# Editing an antibody Fv against a UPF0033 domain-containing protein

The target is a UPF0033 domain-containing protein: MAEIEIDTRGETCPVPLVECRKALRKAAPGDEVTVLGTHPASKKEIPMACKALGLEIVGVEEKDDEWKIKIKR

The starting Fv, with its heavy (HC) and light (LC) chains each numbered sequentially, is: VH: EVQLVQSGAEVKKPGASVKVSCKASGYTFTDYTIHWVRQAPGQGLEWIGYIEPSNGRTTYRRKFQGRVTMTADTSTSTVYMELSSLRSEDTAVYYCARLYNEADPFEYWGQGTLVTVSS VL: DVQVTQSPSSLSASVGDRVTITCRSSQSSPDDDLALYISWYLHKPGKAPQLLIYEGSSRASGVPDRFSGSGSGTDFTLTISSLQPEDFATYYCQQYHDFTITFGQGTKVEIK

Here is the predicted structure of the unmutated complex.
């Protein structure tokens, strides 16, 4: 089980979502991908995309304008 | 239903400014960026820049730096693009757009606003 | 800024023809995932541009399967497998890079 972290803070569409999908493609089943970001739309879109793919959101953390989404492959 | 509705056509003289509006409805305005793209007669599509309505942050293509200003009014769910020091080559149809969202891979474009700069 | 160059600038074709349009990015050190930042658009006079392909090869909702996107490195291709009357339009590739969006110069597909 690997933990993969993708920092997209300061980025806007489409970067957080594209980089998230990129990391998920490379991850093995059981790996965890964590996406860091600041873009409000991506905070909503990443969990929706994960749900559509049947992937589990392990956690969502928010502080100030930053968010962190952890996804299990 | 997501809609982007733009203000009407404008005719301006060289040296003037134009301010085009783009009113959004059917979604949470502050969750998405709005991009501006133009097309001059006989020319291709040209990206101008974008604005994040939640915080007012903008990014403009270098060619437009210093001449373009984008603003957002969250109380009316409206984005504005102002282009100053107009030249004849600024004659174009200006579009606002909410670009694709992977969970819902639709893009939403305004109907376009013709800005004519004539001497 | 990154430049995106399309080929050809225009072409003439008949209904039923297979059409291929290419797009090349000037990005000097592309990784194997540059395709994920490539989109293709259809544009007709008097209408807003229409997204056809995103992330290199994914069709947008409602886009017929005769449209396909492919490519790797800095070279990308839009293919229309059997041209239909409604497909006569100008096609643009688009790349996102470093906070900016660049459109290619366009490829006009005209009826022969």

Every structure and binding change here comes from a computational model, with nothing observed by experiment.

## 1. LC D33N

What happens when LC D33N swaps an acid for an amide in CDR-L1? Predicted affinity is lower. The aspartate rests against target K22 and forms salt bridges with target R25 and K26. Asparagine keeps the shape but lacks the charge that probably suits this basic patch. The mutant cannot be placed reliably on the target.

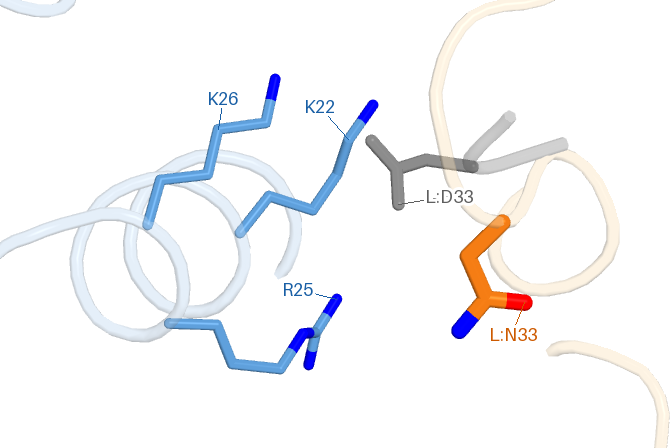
LC D33N, with the old side chain in gray, the new in orange, and target K22, R25 and K26 in blue. In every panel, a dashed line is a polar contact in that particular model; the text goes by what most predictions agree on, which may be fewer bonds.

## 2. LC Y37H

How does a smaller ring in CDR-L1, LC Y37H, fare? This mutant is a poorer predicted binder. Tyrosine covers V15 and V18 on a target helix and hydrogen-bonds to target E19. The new pose is uncertain, but a shorter, more polar histidine may struggle to do both jobs.

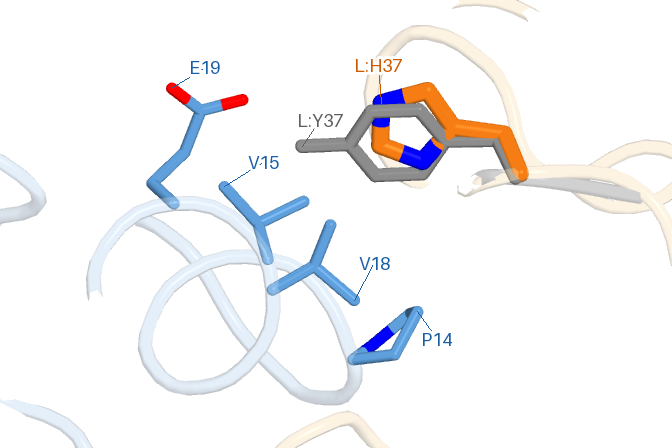
LC Y37H overlaid on the earlier pose, with target P14, V15, V18 and E19.

## 3. HC E52H

And HC E52H, in CDR-H2? It is expected to reduce affinity. Glutamate lies against target T12, where a rigid ring may fit less easily, though there is no dependable pose to confirm this. The starting design remains the incumbent.

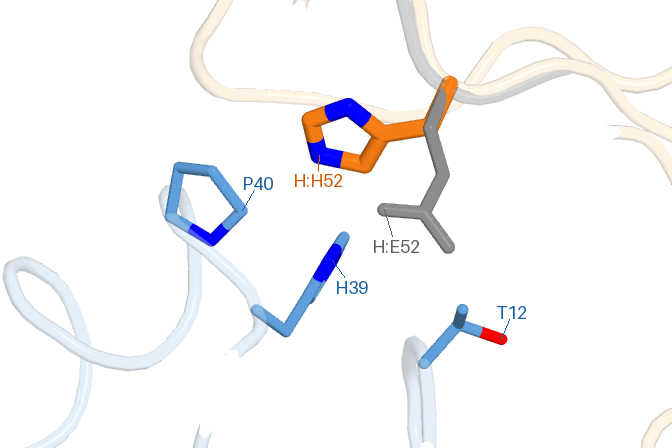
HC E52H overlaid on the earlier pose, with target T12, H39 and P40.

## 4. HC Y50F

What does removing a hydroxyl from CDR-H2 with HC Y50F do? Predicted affinity is higher, and the mutant becomes the incumbent. Either ring sits against target T12. Elsewhere, LC Y37 picks up target P14, while HC N101 loosens against target E45. Perhaps the hydroxyl was costly to bury without a partner; the contacts alone do not settle it.

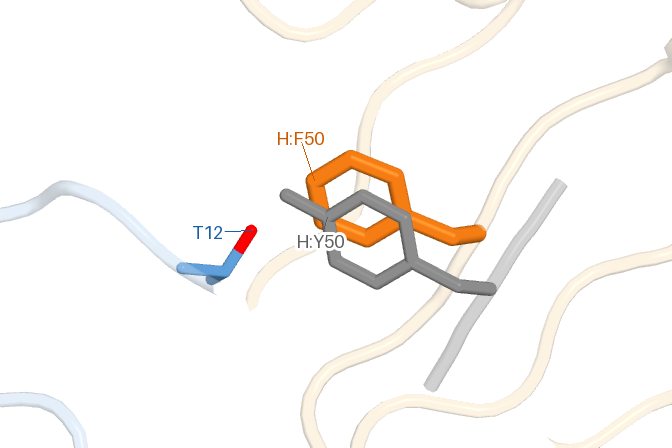
HC Y50F beside target T12.

## 5. LC D33N

With HC F50 in place, how does LC D33N behave? Again it gives a poorer predicted binder, with no trustworthy pose. In this incumbent the aspartate only leans on target K22, so broken salt bridges cannot explain both results. Longer-range attraction to the basic patch could.

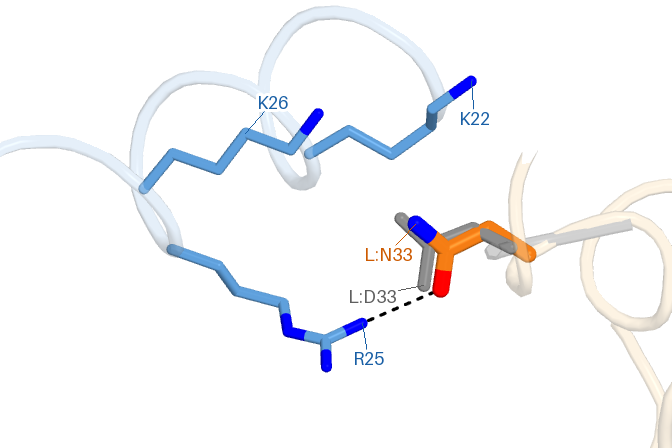
LC D33N near target K22, R25 and K26.

## 6. HC D31L + HC R57I

Suppose HC D31L + HC R57I puts hydrophobic side chains into CDR-H1 and CDR-H2: what follows? Predicted affinity is much lower, and the pose is unresolved. HC D31 contacts target P40 and forms a salt bridge with target K44, whereas HC R57 only grazes target G10. Losing the bridge is a plausible cause, but the edits cannot be separated.

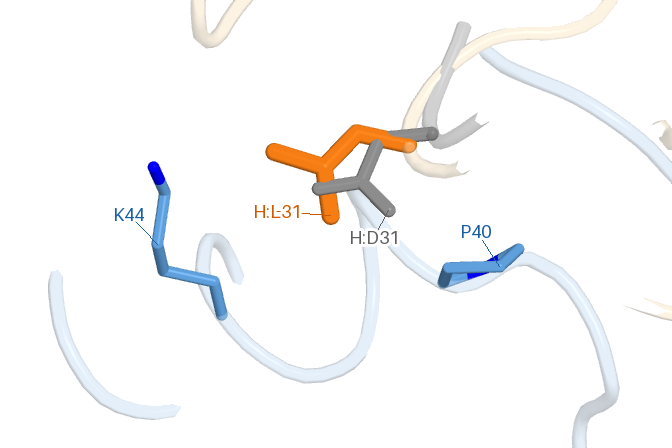
HC D31L with target P40 and K44.

## 7. HC N101T + LC F99K

What about editing both CDR3 loops, with HC N101T + LC F99K? The mutant is a far better predicted binder, and both edits carry forward. Where asparagine merely brushed target E45, HC T101 hydrogen-bonds to it and nestles against target C13. LC K99 keeps the phenylalanine's contact with target E11, adds a backbone hydrogen bond to it, and reaches target G10.

Elsewhere, LC Y96 gains hydrogen bonds to target E11 and the T12 backbone, and HC N55 meets target D65, while HC A103 leaves target M48 and LC L36 leaves target K22. The richer polar network probably explains the gain, though neither edit can claim it alone.

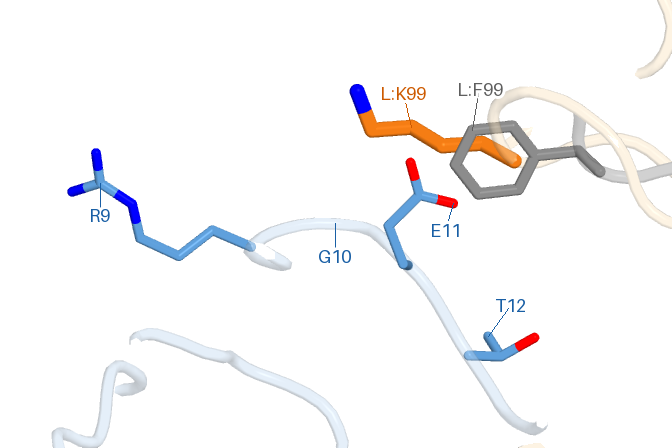
LC F99K with target R9, G10, E11 and T12.

## 8. HC D31V + HC D104H

Where does replacing aspartates in CDR-H1 and CDR-H3, HC D31V + HC D104H, take us? The pair is expected to reduce affinity sharply, and its placement is uncertain. HC D31 makes a backbone-to-backbone hydrogen bond with target A41 and a salt bridge with target K44; HC D104 has no consistent target partner. As in mutant 6, the bridge is a suspect, but a second edit clouds the case.

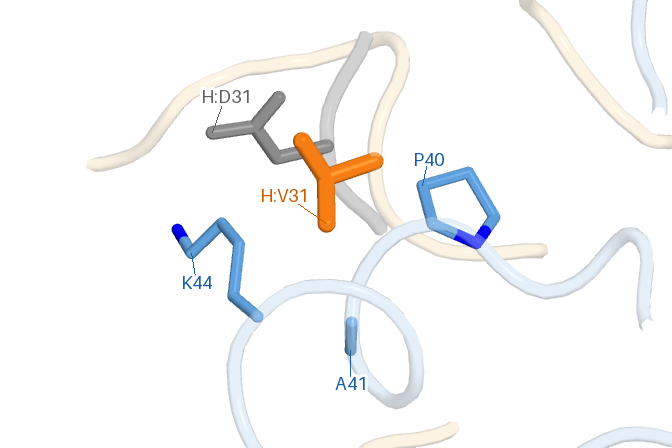
HC D31V overlaid on the earlier pose, with target P40, A41 and K44.

## 9. HC R57D + LC Y37F

What comes of reversing a charge and removing a hydroxyl with HC R57D + LC Y37F? A much poorer predicted binder, lacking a reliable pose. HC R57 now forms a salt bridge with target D65, which aspartate would likely repel. Phenylalanine at LC 37 could still cover target P14, V15 and V18, but cannot keep tyrosine's hydrogen bond to target E19. Either change may contribute.

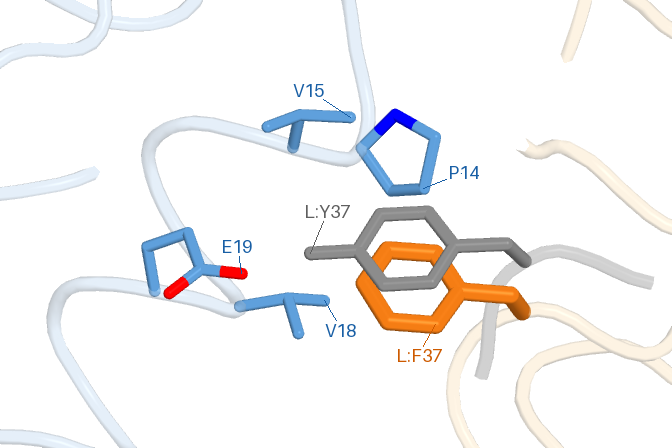
LC Y37F with target P14, V15, V18 and E19.

## 10. HC Y32V

How does CDR-H1 respond to the smaller side chain of HC Y32V? Predicted affinity is lower. Tyrosine presses against target A41, while valine only skims target H39 and A41. HC T33 gains contact with target T12, apparently too little to replace the ring's packing.

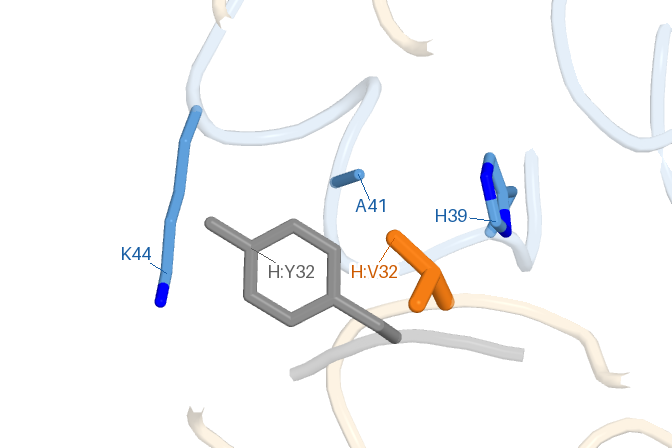
HC Y32V with target H39, A41 and K44.

## 11. LC D31K + LC Y96R

What if LC D31K + LC Y96R adds positive charge to CDR-L1 and CDR-L3? Predicted affinity is far lower. LC D31 has a salt bridge with target K22, which lysine would oppose. LC Y96 lies over target P14 and V15 while hydrogen-bonding to target E11 and T12, a fit arginine is unlikely to copy. Without a credible pose, both explanations are tentative.

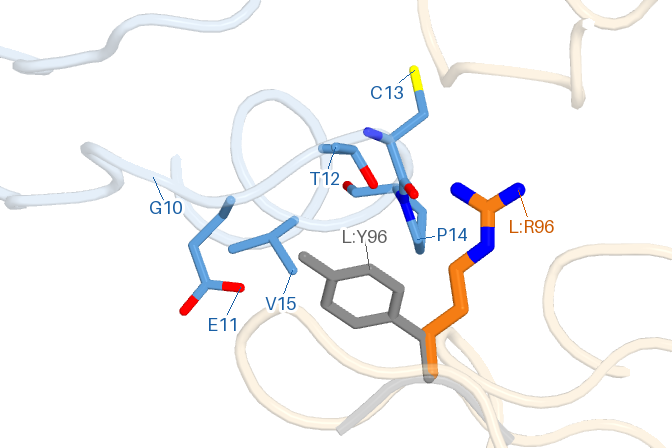
LC Y96R overlaid on the earlier pose, with target G10 through V15.

## 12. LC D31G

And removing that aspartate's side chain alone, with LC D31G? This is expected to reduce affinity. The salt bridge to target K22 disappears, and glycine finds no lasting contact, although HC Y100 now meets target C13. The missing charge pair, and perhaps a floppier loop, would explain the result.

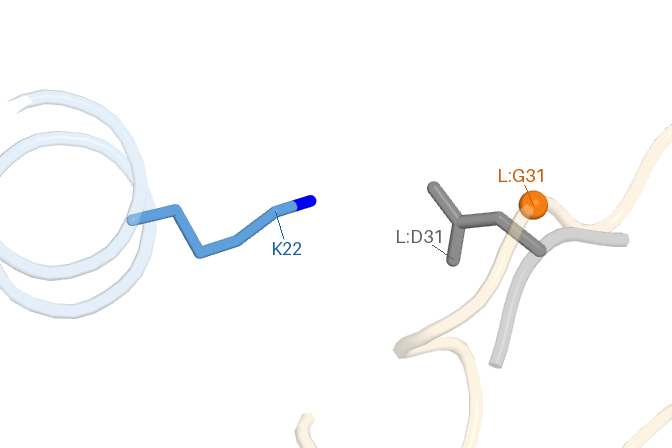
LC D31G beside target K22.

## 13. HC N55S

What does shortening a polar side chain in CDR-H2, HC N55S, bring? A better predicted binder, which takes over as the incumbent. Serine keeps asparagine's contact with target D65, and nearby HC R57 now settles against target T38. The smaller residue may give the arginine room.

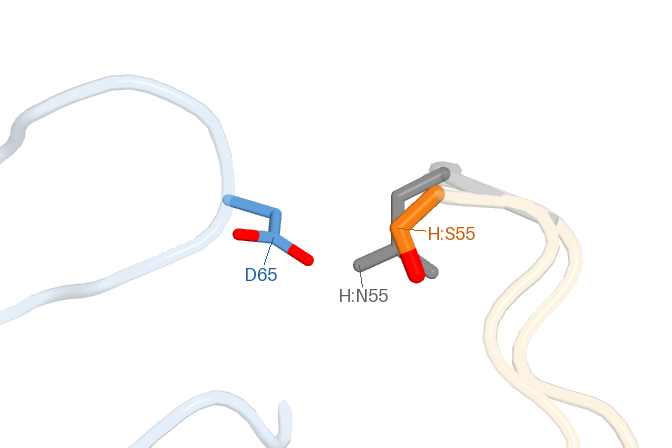
HC N55S beside target D65.

## 14. HC T101H

How does CDR-H3 take the ring introduced by HC T101H? Predicted affinity is lower. Histidine preserves the contact with target C13 and the hydrogen bond to target E45, even adding packing there, and LC L36 regains target K22. However, the backbones of HC E102 and HC A103 lose their hydrogen bonds to target E45. The extra bulk probably displaces the loop, so an edit must be judged by its neighbours too.

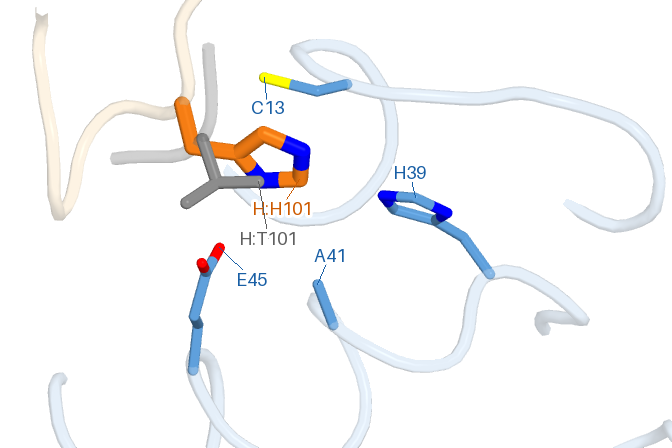
HC T101H with target C13, H39, A41 and E45.

## 15. LC Y96F

What should we expect from removing a CDR-L3 hydroxyl with LC Y96F? The mutant is a poorer predicted binder. The ring still covers target P14 and V15, but the hydrogen bonds to target E11 and the T12 backbone vanish. Packing elsewhere is both gained and lost. Unlike the hydroxyl removed at HC 50, this one has target partners, which likely explains the opposite outcome.

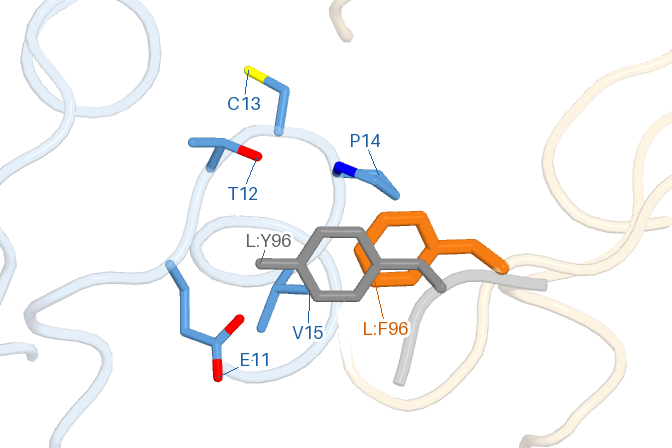
LC Y96F with target E11, T12, C13, P14 and V15.

## 16. HC E102K + LC L36E

What happens when HC E102K + LC L36E redistributes charge between CDR-H3 and CDR-L1? The edits are expected to reduce affinity greatly. HC K102 retains glutamate's contact with target L17 and backbone bond to target E45, but faces target R21 with a like charge instead of a salt bridge. LC E36 stays on target V18, as leucine did, and forms its own bridge to target R21. That seems insufficient compensation, and LC E55 and LC Y96 also slip off target P14.

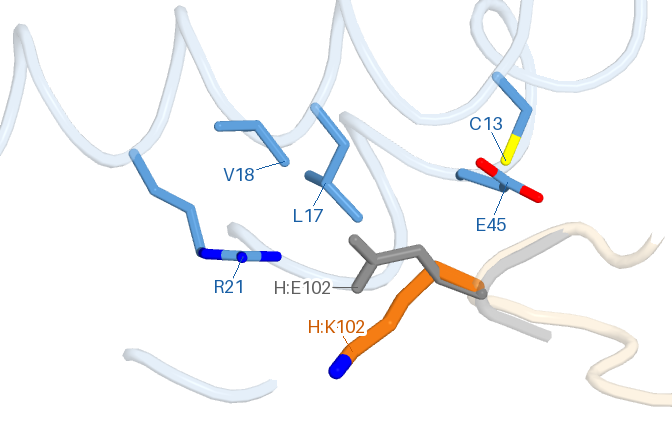
HC E102K with target C13, L17, V18, R21 and E45.

## 17. HC R57L

How does a hydrophobic edit in CDR-H2, HC R57L, compare with the incumbent? Its predicted affinity is lower. Arginine lies along target T38 and forms a salt bridge with target D65; leucine trades both for contact with target G10. Length and positive charge both appear useful here.

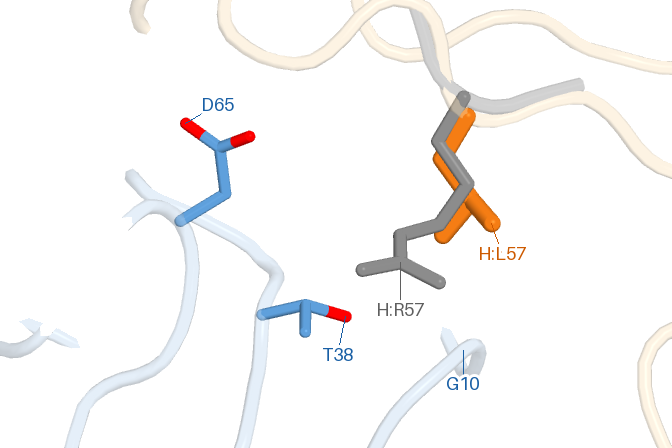
HC R57L with target G10, T38 and D65.

## What does this target want from a binder?

The best design carries HC Y50F + HC N55S + HC N101T + LC F99K. It is a far better predicted binder than the start, with a confidently modelled interface.

Its sequence is: VH: EVQLVQSGAEVKKPGASVKVSCKASGYTFTDYTIHWVRQAPGQGLEWIGFIEPSSGRTTYRRKFQGRVTMTADTSTSTVYMELSSLRSEDTAVYYCARLYTEADPFEYWGQGTLVTVSS VL: DVQVTQSPSSLSASVGDRVTITCRSSQSSPDDDLALYISWYLHKPGKAPQLLIYEGSSRASGVPDRFSGSGSGTDFTLTISSLQPEDFATYYCQQYHDKTITFGQGTKVEIK

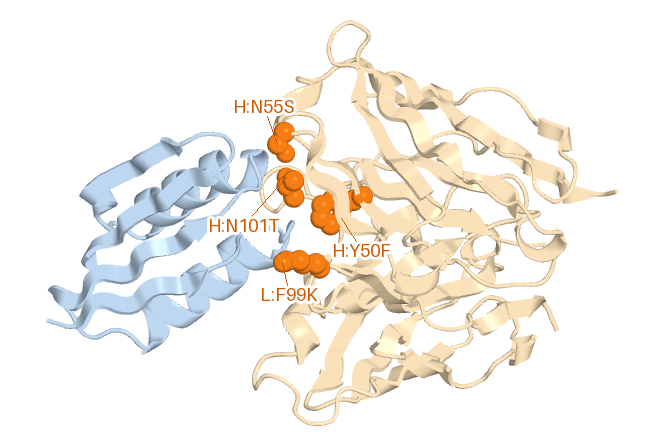
The final complex, with the target pale blue, the binder pale orange, and side chains that differ from the start as orange spheres.

The predictions favor tyrosines at LC 37 and LC 96, whose rings cover the target's hydrophobic P14, V15 and V18 patch while their hydroxyls reach polar partners. They also favor aromatic packing at HC 32 and HC 50, with phenylalanine preferred at the latter. Small polar residues suit HC 55 and HC 101, where threonine lets the neighbouring backbone engage target E45. Lysine at LC 99 is supported only together with that threonine.

Around this core, the predictions favor complementary charges: HC R57 facing target D65, and LC D31 and LC D33 near target K22. HC D31 facing target K44 and HC E102 facing target R21 fit the pattern, though the evidence comes from paired edits. The changes to avoid are neutralizing or reversing these charges, removing hydroxyls that bond to the target, shrinking the contacting rings, and crowding CDR-H3 beside target E45.